# Designing a minibinder for a Plasmodium IDEAL domain

The target is an IDEAL domain-containing protein from Plasmodium, possibly just one domain of it.

Target sequence: MLEINGNEDSSLNEKNTDGRAFFRNARSRLTYEQFNQFLSNIKKLNNHQQKREETLKKAQAIFGEANSDLYEEFKVLISKHS

Starting binder, an 89-residue minibinder: MSAREIIERMIRSLERLAREFGLPPEARLLLFGYEEVMEAKAEEVERAEEEGDEELVEEILREVERLYRELIDVFRRAARRRRRRRRRR

This is the structural model for those sequences.
Amino acid sequence: MLEINGNEDSSLNEKNTDGRAFFRNARSRLTYEQFNQFLSNIKKLNNHQQKREETLKKAQAIFGEANSDLYEEFKVLISKHS
Amino acid sequence: MSAREIIERMIRSLERLAREFGLPPEARLLLFGYEEVMEAKAEEVERAEEEGDEELVEEILREVERLYRELIDVFRRAARRRRRRRRRR
Repeated sequence: MLEINGNEDSSLNEKNTDGRAFFRNARSRLTYEQFNQFLSNIKKLNNHQQKREETLKKAQAIFGEANSDLYEEFKVLISKHS
Repeated sequence: MSAREIIERMIRSLERLAREFGLPPEARLLLFGYEEVMEAKAEEVERAEEEGDEELVEEILREVERLYRELIDVFRRAARRRRRRRRRR
């Protein structure tokens, strides 16, 4: 019998955990080359060599239809930091 | 101290630095990604140690050190940009 393990009200910790959890999931589902391309994409954003719109477009191409849920999570993460 | 433990200490060092000095949002995302790579390297280096592959252990540690230095440079650039903004005319 499955019990409801409920709402834990730790929003600050969950924000940081969401970022690490996202990257862990991406690493497990993407190929080695896809994950490295994704990291390189973020490096360019951090170095001001690429705008957010371009970063999202490239991320969508890397994730593809098979990982569209990860792409949607990334969109949320990157908008939290705008 | 094992090579795995060395990498884990480097990760904890980065987390402490990020908390103490703060990071701009883009750098925090990059930190999350680099930490995941370094965790994977820690697992890989443990296997290399168990197999006695000292050459692979050294190679993995060099790569982790490179990642660590890249992030430290990111932290330094972020700190310099904040100082310039406060003192700009």

The site is mostly helical, with hydrophobic residues such as F23, I42 and L77 alongside basic R20, R24 and K43. The binder meets it chiefly through helix 2, with some contacts from helices 1 and 3.

The structures here are models, so every effect on binding is a prediction, not a measurement. Each variant is built from and compared with the baseline, the best design so far. Changes always name binder residues.

## 1. E26L, L29F and E36M

How do these changes look for binding? Promising: predicted binding improves, and this becomes the baseline.

Binder L26 trades a salt bridge with target R52 for packing against I42. The larger F29 keeps target F23 and L77 and adds G19, F22, I42 and F74. M36 gives up salt bridges to target R20 and R24 but reaches F35. Fuller hydrophobic packing may explain the gain, though no single change can be credited.

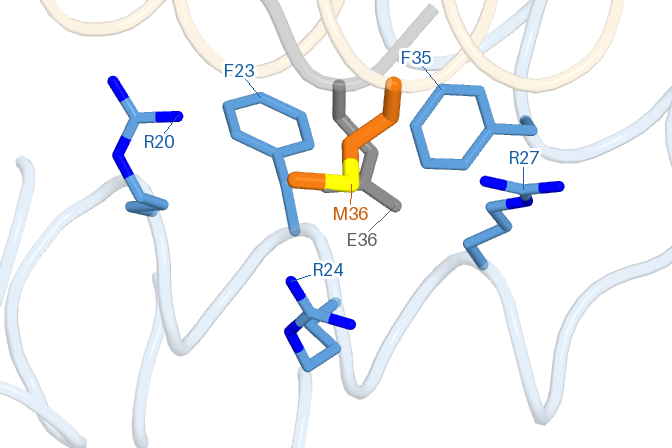
E36M among target R20, F23, R24 and F35, with the old side chain gray, the new one orange and target residues blue. Dashes in these pictures mark polar contacts in a single prediction; the discussion ignores those that don't recur across predictions.

## 2. Y34P, M36L and R77N

What is the effect of this combination? Unfavourable: modelled binding suffers greatly, and the baseline stays.

Binder position 34 loses its slight contact with target L39 and K43, L36 misses target F35, and N77 leaves target N47. Proline also lacks the backbone NH that a helix needs, making it a plausible but unproven culprit.

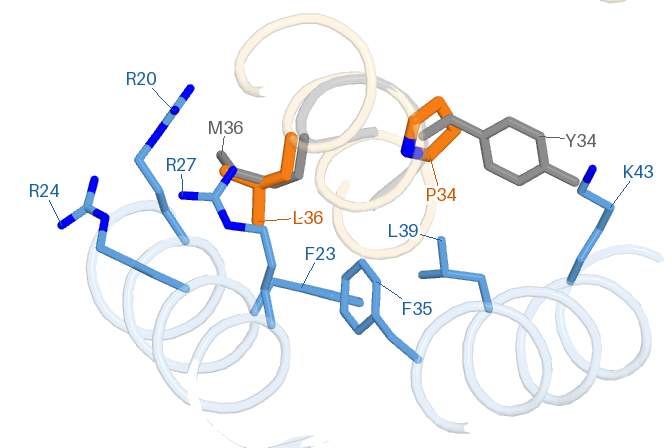
M36L and Y34P with target F23, R24, F35, L39 and K43.

## 3. A40G

What is the verdict on A40G? Neutral in the prediction, so it is not kept.

Either residue only grazes target R27, so the missing methyl group probably contributes little.

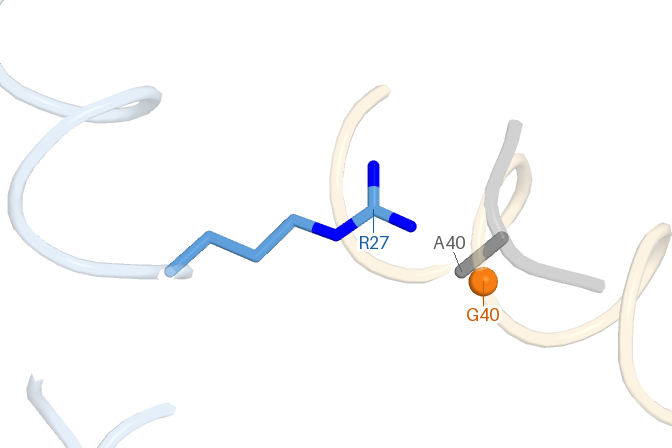
A40G beside target R27.

## 4. R81Y

Is R81Y harmful or helpful? Neither, by computation, and the baseline stands.

Binder R81 lies against target H48 and hydrogen-bonds to it, whereas tyrosine finds no lasting partner. This loop contact seems dispensable.

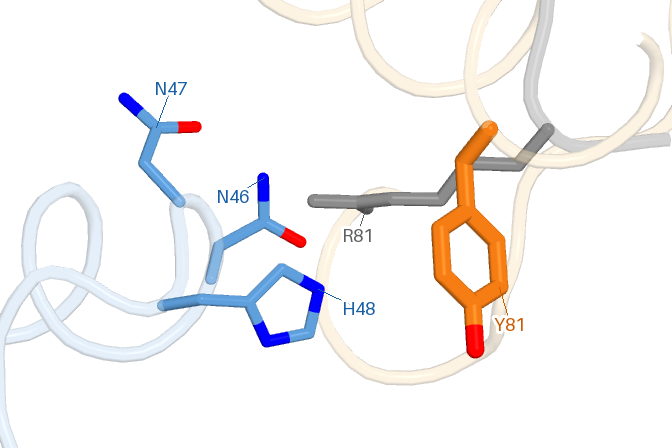
R81Y near target N46, N47 and H48.

## 5. L30F

How does L30F look for binding? Poor: predicted binding deteriorates sharply, so leucine stays.

Binder L30 rests on target I42 and K43. Phenylalanine keeps only I42, and binder P25 and V37 lose contact with target H81 and Y32, respectively. The rigid ring probably fits badly and shifts the helix.

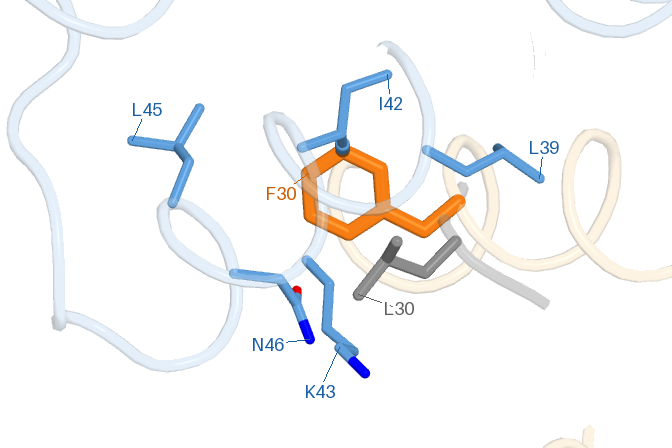
L30F with target L39, I42, K43 and N46.

## 6. E70Q

What effect does E70Q have? Modelled binding is essentially unaltered, and the change is dropped.

Binder E70 only skims target K43 in this baseline, while glutamine settles against it. A negative charge here appears unnecessary.

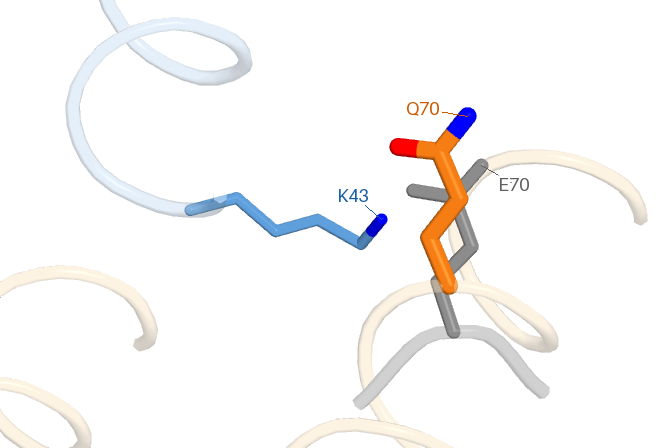
E70Q beside target K43.

## 7. F32Y

What is the verdict on F32Y? It is predicted to be neutral, leaving the baseline in place.

Both rings lie against target G19, R20 and F23. The added hydroxyl gains no hydrogen bond to the target, which may be why it offers nothing.

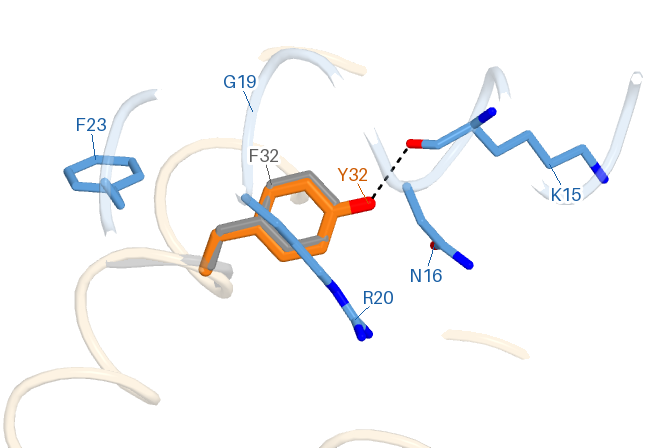
F32Y with target N16, G19, R20 and F23.

## 8. F32A, G33S and E70D

Are these changes harmful or helpful? Very harmful, the model suggests, and none is kept.

No reliable bound arrangement emerges, so the new contacts are unknown. Alanine removes the ring covering target G19, R20 and F23. Serine adds bulk where binder G33 sits near target F23, F35 and L39, and aspartate shortens the reach toward K43. Any of these could contribute.

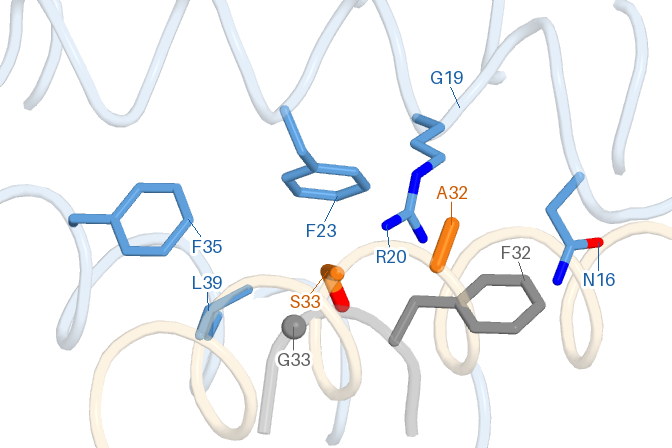
F32A and G33S with target G19, R20, F23, F35 and L39.

## 9. F29A

How does F29A look? Poor: computed binding deteriorates, and phenylalanine stays.

Binder F29 spans target G19, F22, F23, I42, F74 and L77, but alanine reaches only F23. This isolated change suggests that filling the hydrophobic pocket matters.

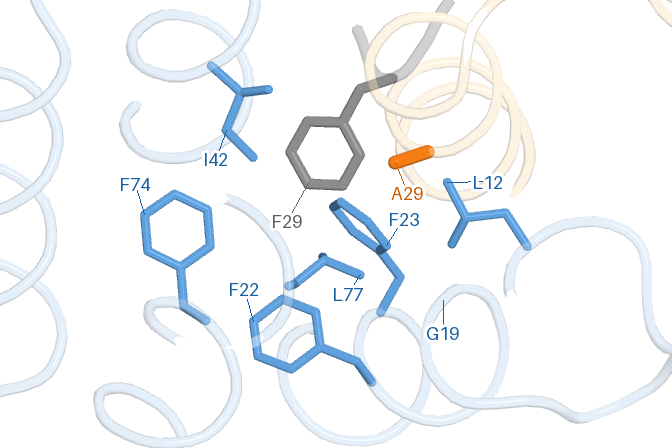
F29A among target F22, F23, I42, F74 and L77.

## 10. F32M

What is the effect of F32M? Favourable: predicted binding improves, giving a new baseline.

Methionine touches the same target G19, R20 and F23. Elsewhere, binder K41 now rests on target Y32, and E63 hydrogen-bonds to it. A flexible side chain may let the helix seat better, but the local contacts do not explain the gain.

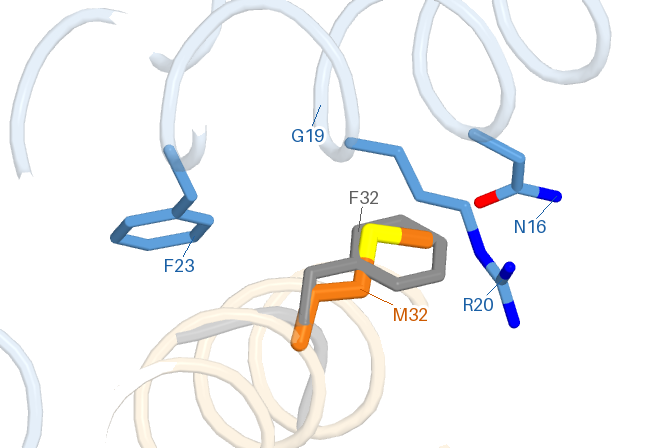
F32M with target N16, G19, R20 and F23.

## 11. Y34W, K41S and E63V

What is the verdict on this set? Strongly detrimental in the prediction, so the baseline holds.

The model cannot place this variant with confidence. Tryptophan enlarges a residue lying against target L39, while the other changes shorten side chains that meet target Y32. Crowding and lost contact are both possible causes.

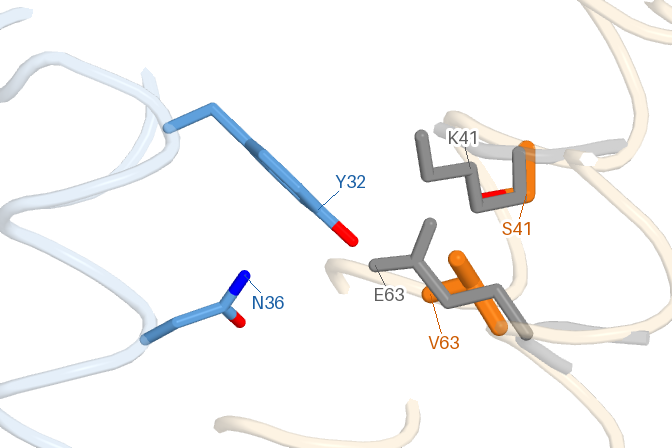
E63V and K41S near target Y32 and N36, with the variant laid onto the baseline's pose.

## 12. L30A, E39K and K41E

Is this combination harmful or helpful? Apparently very harmful to modelled binding, and it is discarded.

Binder A30 loses leucine's packing on target L39, I42 and K43, only brushing I42 and N46. K39 brings positive charge close to target R20, and E41 leaves target Y32. Lost packing and repulsion probably add up, though their shares are unknown.

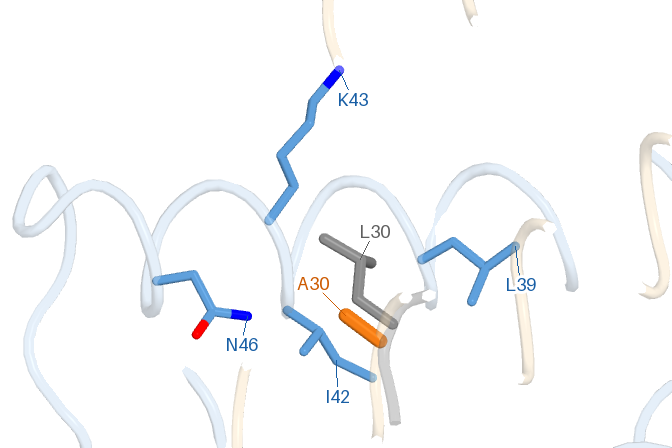
L30A with target L39, I42, K43 and N46.

## 13. F29Q, V37R and E70I

How do these changes look? Very poor: expected binding falls steeply, and the baseline remains.

No trustworthy complex is predicted. Glutamine replaces the pocket-filling ring with a polar group, arginine puts charge where valine meets target Y32 and F35, and isoleucine cannot keep the salt bridge this baseline makes to target K43. The first two seem the likelier problems, since E70Q is tolerated.

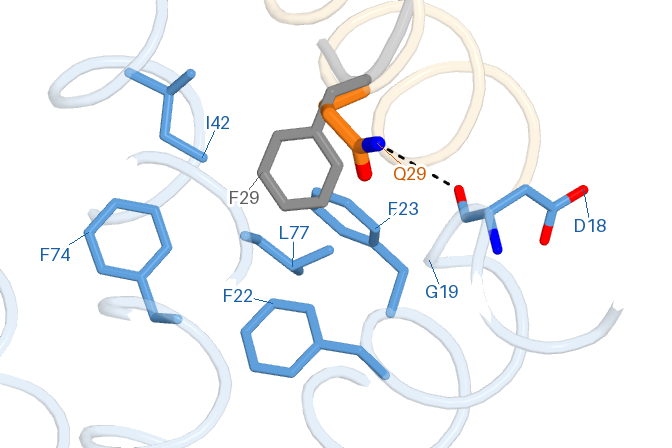
F29Q among target F22, F23, I42, F74 and L77.

## 14. E15R

What effect does E15R have? Predicted binding is about the same, so E15 stays.

Although binder E15 pairs with target R20 in the starting design, neither residue holds a contact here. That probably makes the charge reversal harmless.

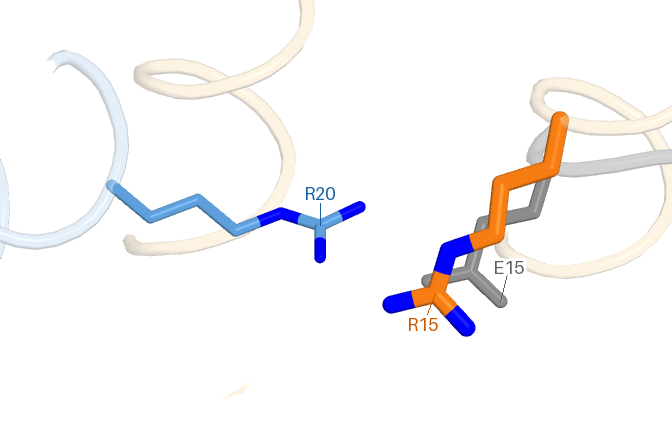
E15R and target R20.

## 15. E63V

What is the verdict on E63V alone? Neutral by computation, and it is not adopted.

Valine loses the hydrogen bond and most of the packing with target Y32, so these seem inessential. The loss in variant 11 therefore probably involves Y34W or K41S, alone or in combination with the other changes.

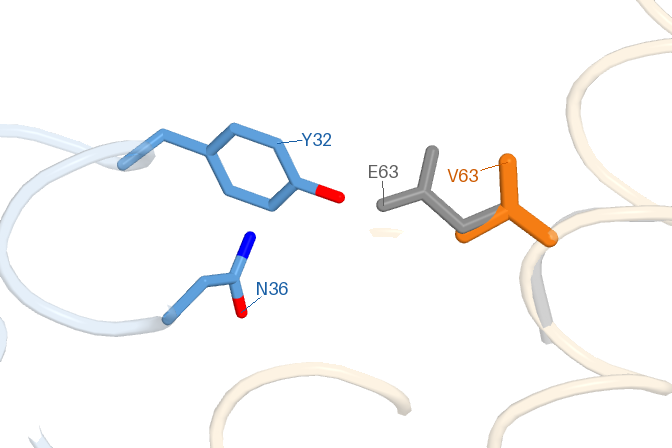
E63V near target Y32 and N36.

## 16. M36E

Is M36E harmful or helpful? Helpful, the prediction says, and it becomes the baseline.

Restoring glutamate sacrifices contact with target F35 but forms salt bridges with R20, R24 and R27 while still lying against F23 and R24. Binder E39 also pairs with target R20, and binder L26 and F29 reach target I78. An acid seems to suit this arginine cluster better than methionine, suggesting that variant 1 gains despite E36M.

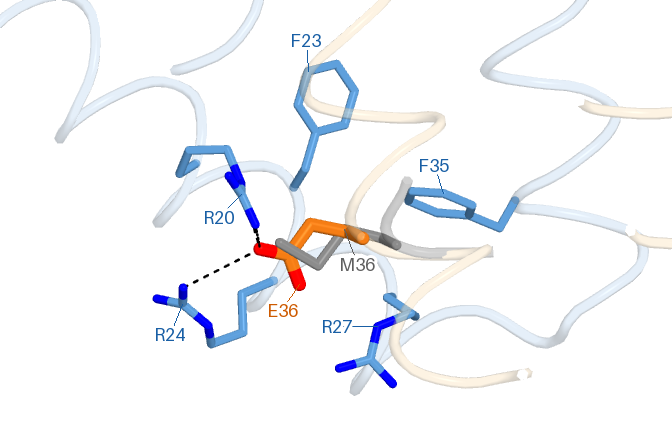
M36E with target R20, F23, R24, R27 and F35.

## What this target wants

The best design is variant 16, which carries E26L, L29F and F32M. It ranks far above the start in predicted binding, with a confidently modelled interface.

Final sequence: MSAREIIERMIRSLERLAREFGLPPLARFLLMGYEEVMEAKAEEVERAEEEGDEELVEEILREVERLYRELIDVFRRAARRRRRRRRRR

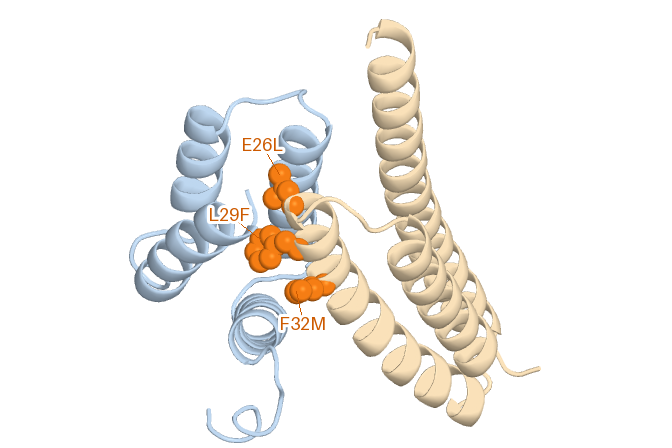
The final complex, with the target pale blue, the binder pale orange and side chains that differ from the start as orange spheres.

The predictions favor a hydrophobic face on binder helix 2, bordered by acids. Binder position 29 wants a large hydrophobe, here phenylalanine, for the pocket around target F22, F23, I42 and F74. Leucine suits position 30, against target L39, I42 and K43, and methionine outperforms phenylalanine at 32. Binder L26 and V37 extend this face, though neither is tested alone.

Glutamate is favored at binder position 36, facing target R20, R24 and R27, with binder E35 and E39 also pairing with R20. Binder positions 15, 40, 63, 70 and 81 tolerate the single changes tried.

The predictions argue against shrinking binder position 29 or placing phenylalanine at 30. On weaker evidence from combined changes, they also disfavor alanine at 30 or 32, a polar residue at 29, proline or tryptophan at 34, and positive charge at 37 or 39.